Scientist: The target is small ribosomal subunit protein bS6 from an unclassified Candidatus Omnitrophota bacterium.

Target sequence: MKTENYEAMFIIKPDLEAGEKKKAIDLISDAITKDGGSIKDSAEWGKHRLAYKIKRFNDGLYILTHFNMPKDKVDKIKKIYNLNENILKTLIIIDENVTPSPQKTI

Starting nanobody, numbered sequentially: QVQLQESGGGLVQAGGSLRLSCAASGRTSSIKALGWFRQAPGTEREFVAAIFVNFDLPYYADSVKGRFTISIDKAKNTVYLQMNSLKPEDTAVYYCAAELYYTRGGDFDYWGQGTQVTVSS

All structures and binding effects here are computational inferences, not measurements.

Scientist: Is F52D, in the binder's CDR2, predicted to make it stickier?

Colleague: No, likely less sticky. Neither version has a reliable pose, so contacts can't explain why. The starting sequence remains the parent.

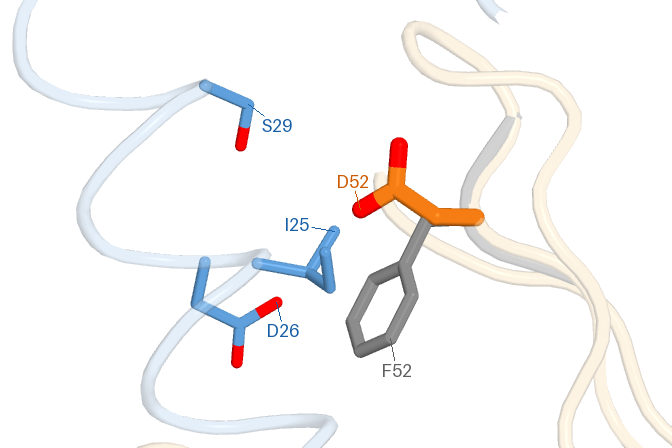
F52D near target I25, D26 and S29, with the old binder laid onto the new pose, the old side chain gray, the new one orange and target residues blue. Here and below, any dashes link polar atoms that lie close in one sampled model; the discussion ignores those that don't recur across predictions.

Scientist: Would F52Y be expected to help or hurt?

Colleague: Hurt. It keeps the ring and adds only a hydroxyl, but the pose is still too uncertain to suggest a reason.

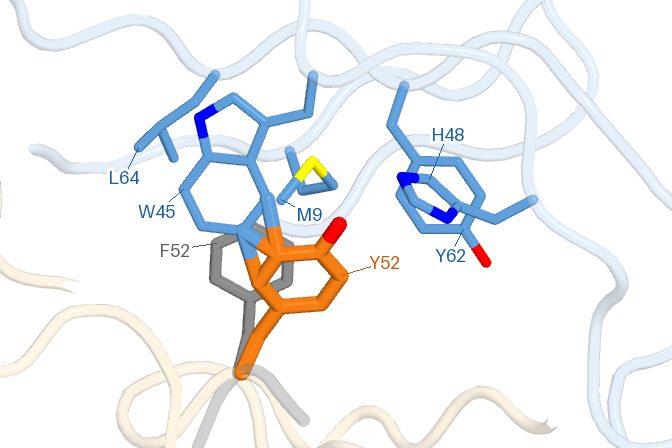
F52Y with target M9, W45 and Y62.

Scientist: True or false: L57Y in CDR2 with G105P in CDR3 strengthens predicted binding.

Colleague: True, and a defined pose emerges. Binder Y57 lies against target M9, I11, A51, Y62, K89 and L91, a largely hydrophobic patch that suits a broad ring. Binder P105 meets target W45 and may stiffen its loop. Neither mutation can be credited alone, and both enter the parent sequence.

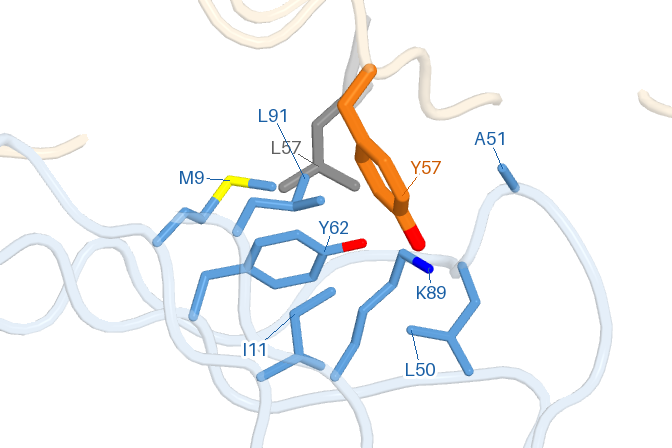
L57Y with target M9, I11, Y62, K89 and L91.

Scientist: Rate E99N, in CDR3, as positive, negative or null for predicted affinity.

Colleague: Strongly positive. The glutamate has no stable contact, whereas the asparagine rests against target W45. Binder K32 gains a salt bridge to target E7 and a hydrogen bond to target T99, although binder Y101, Y102 and P105 give up contacts. A shorter, uncharged amide plausibly fits better beside the tryptophan. E99N is carried forward.

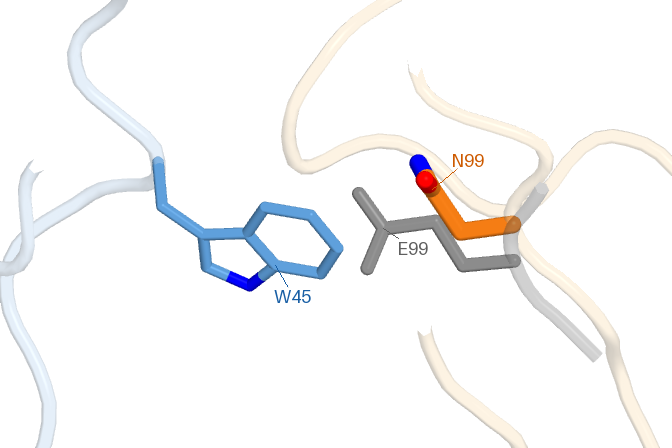
E99N with target W45.

Scientist: Would ordering F52L, Y57L and N99S together be expected to give me a better binder?

Colleague: No, a much worse one, with a shifted pose. Binder position 52 keeps target W45 but loses M9 and Y62, position 57 loses I11 and K89, and position 99 leaves W45. Binder K32 also loses its salt bridge. The smaller side chains probably cover too little surface, though their effects can't be separated.

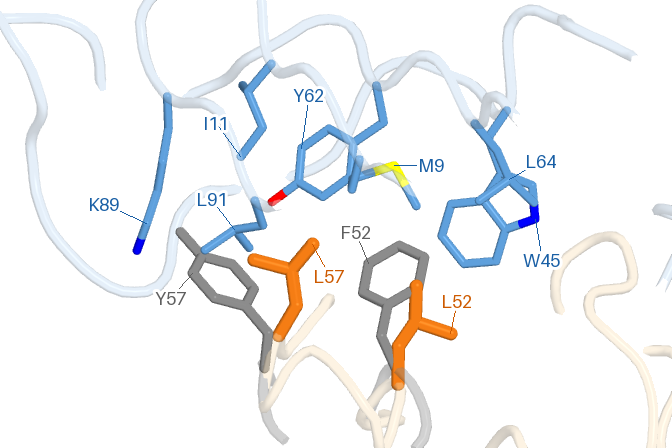
Y57L and F52L with target M9, I11, W45 and Y62.

Scientist: True or false: A33N, in CDR1, changes predicted binding very little.

Colleague: False; it deteriorates sharply. Both side chains touch target W45. Binder K32 stops resting against target E7 and W45, and binder N54 leaves I93, while binder Y102 gains E7, L64 and H66. That mixed exchange doesn't explain so large a drop.

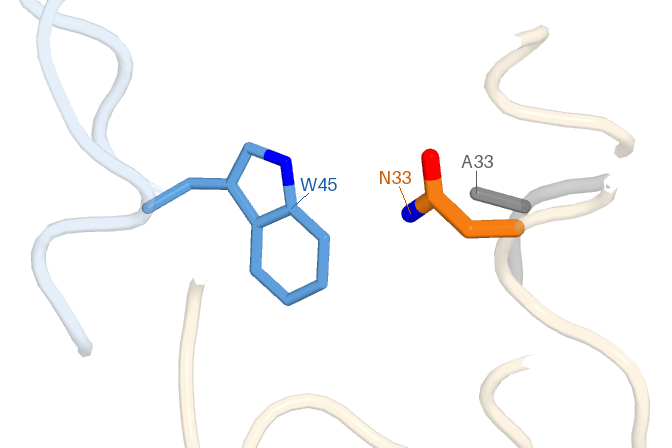
A33N with target W45.

Scientist: Are F52W and Y57F together predicted to make the binder stickier?

Colleague: No, likely far less sticky. Binder W52 trades target Y62 for L64, while F57 keeps the tyrosine's partners and adds target Y52. Binder Y59 loses its hydrogen bond to target W45. The bulkier tryptophan may displace its neighbors, but the missing hydroxyl at 57 could matter too.

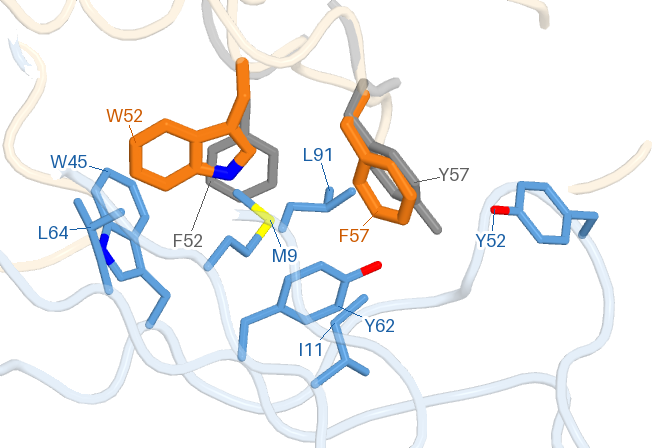
Y57F and F52W with target M9, W45, Y52 and Y62.

Scientist: Would Y101V, in CDR3, help or hurt the modelled interaction?

Colleague: Hurt, badly. Binder Y101 hydrogen-bonds to target D41 and the backbone of L64, and also lies against A43, H66, T99 and P102. Valine holds none of these, presumably lacking both the reach and the hydroxyl. Binder K32 loses target T99 as well.

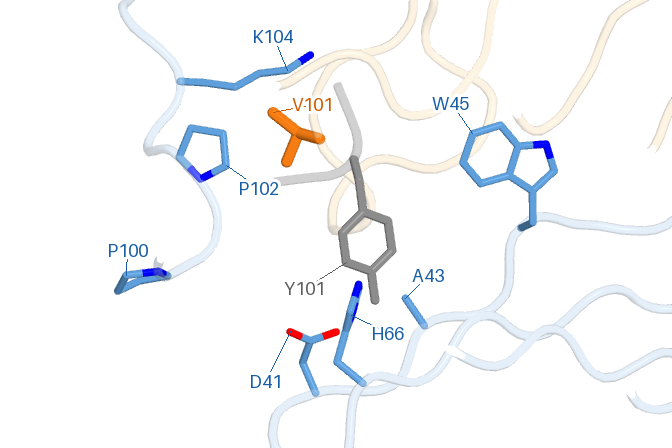
Y101V with target D41, A43, H66 and P102.

Scientist: True or false: K32H, F55K and P105I together strengthen predicted binding.

Colleague: False; it gets much weaker, and no reliable pose remains. In the parent sequence, K32 pairs with target E7, F55 in CDR2 covers target E7, A8, M9, L91 and I93, and P105 touches target A43 and P102. Histidine is a poor substitute in a salt bridge, and lysine puts charge on a mostly greasy patch, but any of the mutations could be responsible.

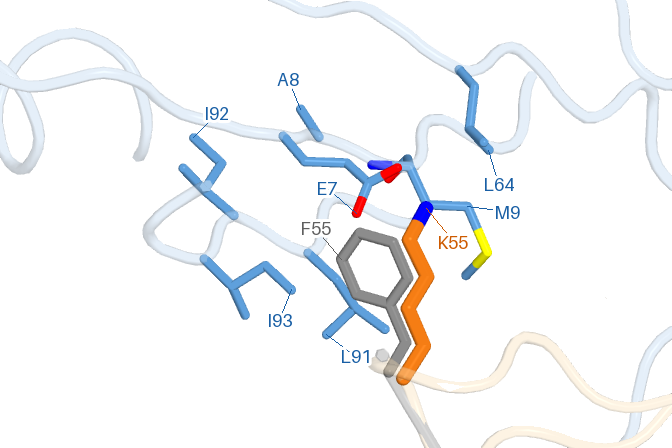
F55K laid onto the earlier design's pose, with target A8, M9, L91 and I93.

Scientist: How would you rate N99V for predicted affinity?

Colleague: Negative, most likely. Valine still touches target W45, but binder A33 loses that contact, binder K32 loses target T99, and binder D62 approaches the like-charged target D59. Being neutral and touching W45 seem insufficient here; asparagine's shape or polarity may help position the loops.

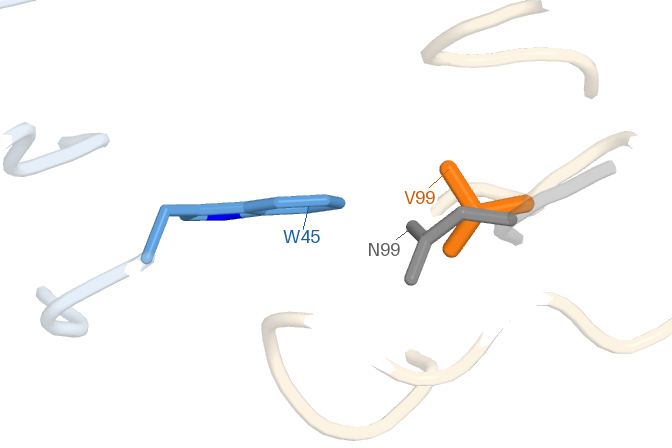
N99V with target W45.

Scientist: Would ordering N54K with Y102Q give me a better binder, going by the predictions?

Colleague: No, a far worse one. In CDR2, binder K54 still touches target I93 but lacks the asparagine's hydrogen bond to E7. In CDR3, Q102 loses the tyrosine's contact with target P100. Binder K32 also loses target T99. A positive charge near E7 doesn't appear to compensate, though the paired change prevents a verdict on lysine alone.

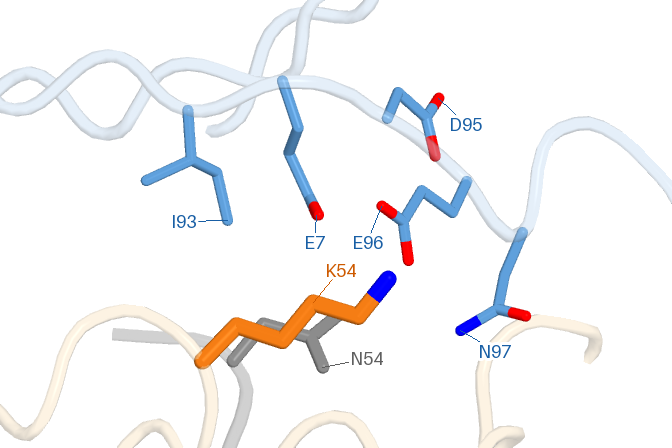
N54K with target E7, I93 and D95.

Scientist: True or false: F52V, N54D and Y101R together barely change predicted binding.

Colleague: False; it falls steeply, and the pose becomes uncertain. The binder gives up the ring that covers target M9, W45 and Y62, the amide that bonds to E7, and the tyrosine that bonds to D41. Aspartate might also repel E7, but the individual effects are unknown.

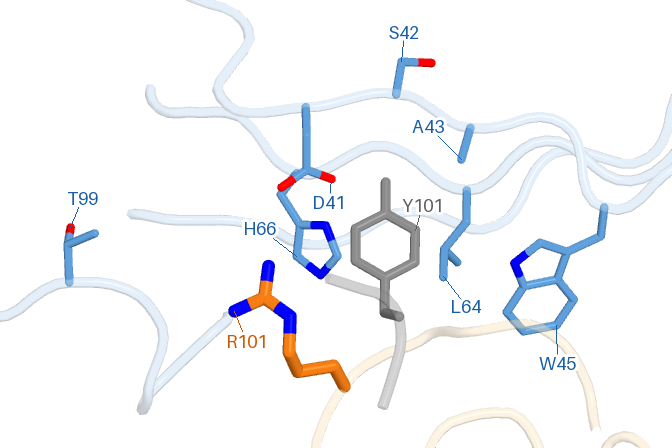
Y101R with target D41, A43, L64 and H66.

Scientist: Is F52Y with F55P predicted to make the binder stickier?

Colleague: No, likely much less sticky, with no dependable pose. In the parent sequence, both phenylalanines meet target M9. Proline removes the ring that also covers target L91 and I93, and may distort CDR2. F52Y is unfavorable alone in the starting sequence, so both could contribute.

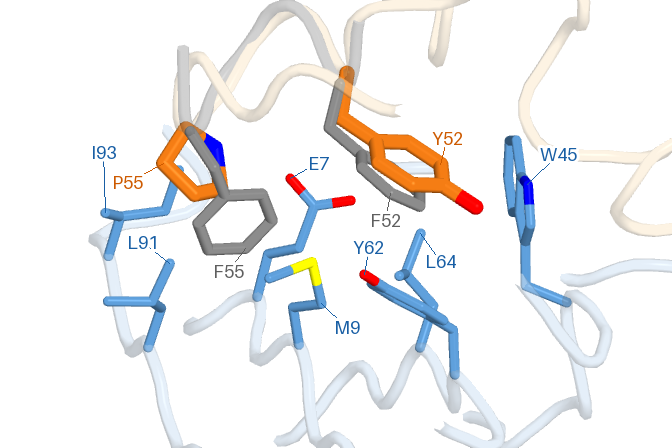
F55P and F52Y laid onto the earlier design's pose, with target M9, W45, L91 and I93.

Scientist: Would Y101Q be expected to help or hurt?

Colleague: Hurt. Glutamine can form hydrogen bonds, yet it keeps none of the tyrosine's contacts, including target D41. Binder Y102 moves onto target L64 and H66, perhaps compensating in part. Polarity alone doesn't seem to replace the tyrosine.

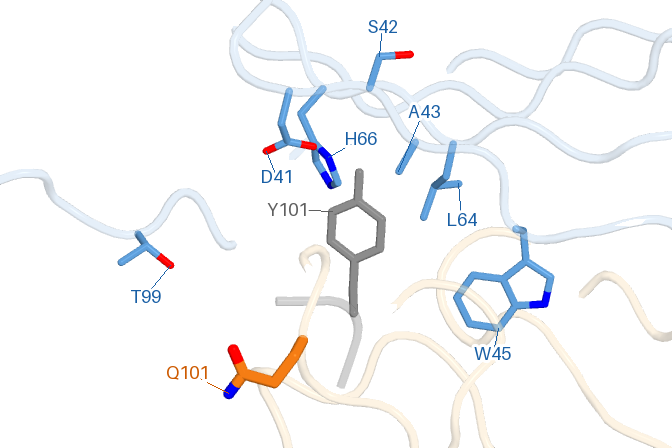
Y101Q with target D41, L64 and H66.

Scientist: True or false: Y101H with G106S, both in CDR3, strengthens predicted binding.

Colleague: False; it weakens greatly, and the pose shifts. Binder H101 only grazes target W45, leaving the site around D41 and L64, and S106 loses glycine's faint contact with W45. Binder Y59 loses its hydrogen bond there too. The smaller ring may lack tyrosine's reach, though the serine could share the blame.

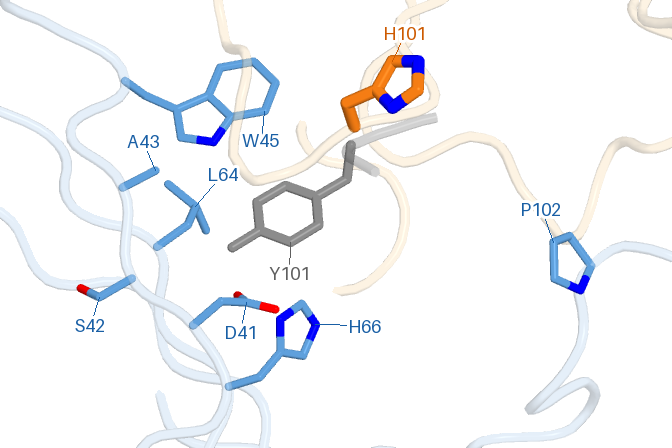
Y101H with target D41, W45 and L64.

Scientist: Rate K32R, Y59F and Y101S together for predicted affinity.

Colleague: Strongly negative. Binder R32 forms salt bridges with target E7 and D95, but loses W45 and T99. In CDR2, F59 touches target W45 and H48 without the tyrosine's hydrogen bond, and S101 merely brushes W45. The added charge pairing apparently can't offset these losses, though arginine alone is untested.

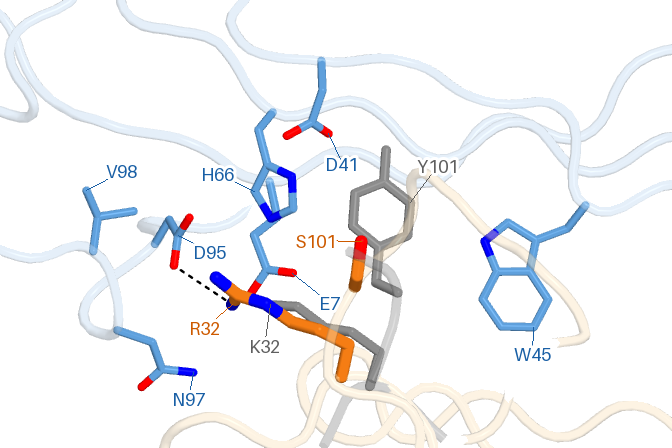
Y101S and K32R with target E7, D41, W45 and D95.

Scientist: Would ordering A33N, G106E and F108Y together be expected to give me a better binder?

Colleague: Yes, a better one, and all are kept. Binder N33 still touches target W45. In CDR3, E106 has no stable contact, while Y108 newly grazes W45. Binder Y102 gains a hydrogen bond to target E7, and framework K65 reaches target R49, while binder K32 and N54 give up some packing. Since A33N alone is strongly unfavorable, its effect seems to depend on the other mutations. The contacts don't reveal how.

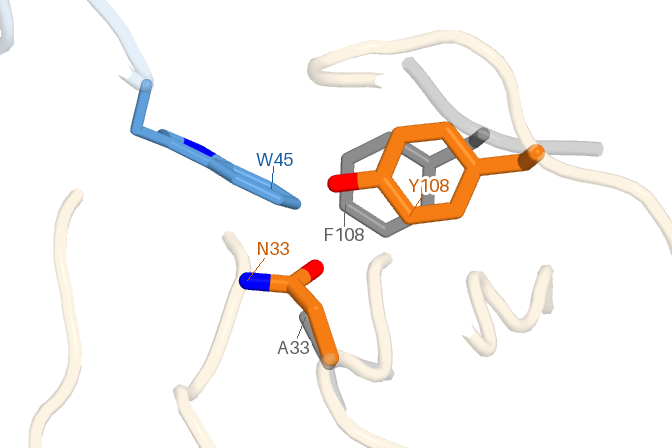
A33N and F108Y with target W45.

Scientist: Which design comes out best overall?

Colleague: The one from that step, carrying A33N, L57Y, E99N, G105P, G106E and F108Y. It is predicted to bind far better than the start, with a confidently modelled interface.

Final sequence: QVQLQESGGGLVQAGGSLRLSCAASGRTSSIKNLGWFRQAPGTEREFVAAIFVNFDYPYYADSVKGRFTISIDKAKNTVYLQMNSLKPEDTAVYYCAANLYYTRPEDYDYWGQGTQVTVSS

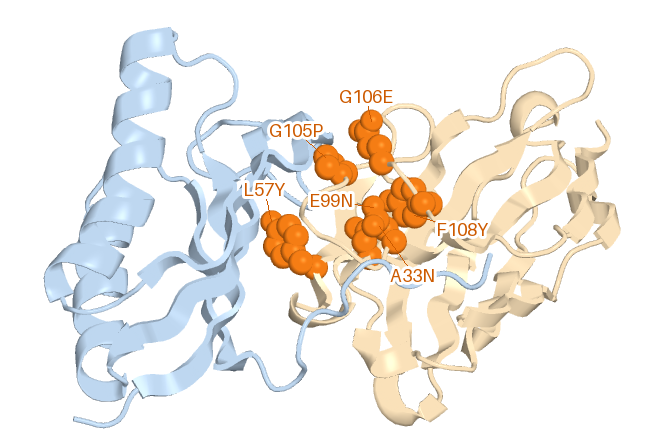
The final complex, with the target pale blue, the binder pale orange and side chains that differ from the start as orange spheres.

Scientist: What does this target want from a binder?

Colleague: The predictions favor aromatic cover for its hydrophobic strand surface: binder F52, F55 and Y57 surround target M9 and extend to I11, Y62, L64, L91 and I93. Target W45 is another hub, met by binder F52, N33, N99 and P105 and hydrogen-bonded by Y59.

Around these, the favored design matches polar groups. Target E7 takes a salt bridge from binder K32 and hydrogen bonds from N54 and Y102, while target R49 pairs with binder framework D62.

Tyrosine is also favored at binder 101, where every variant with a replacement fares worse. It has no steady contact in the final model, however, where binder Y102 covers target L64 and H66 and binder T103 covers D41 and A43.

The predictions argue against replacing binder F52, against glutamate or valine at 99, and against A33N alone. They also disfavor shrinking or charging the CDR2 rings at 55 and 57, though that evidence comes from combined mutations.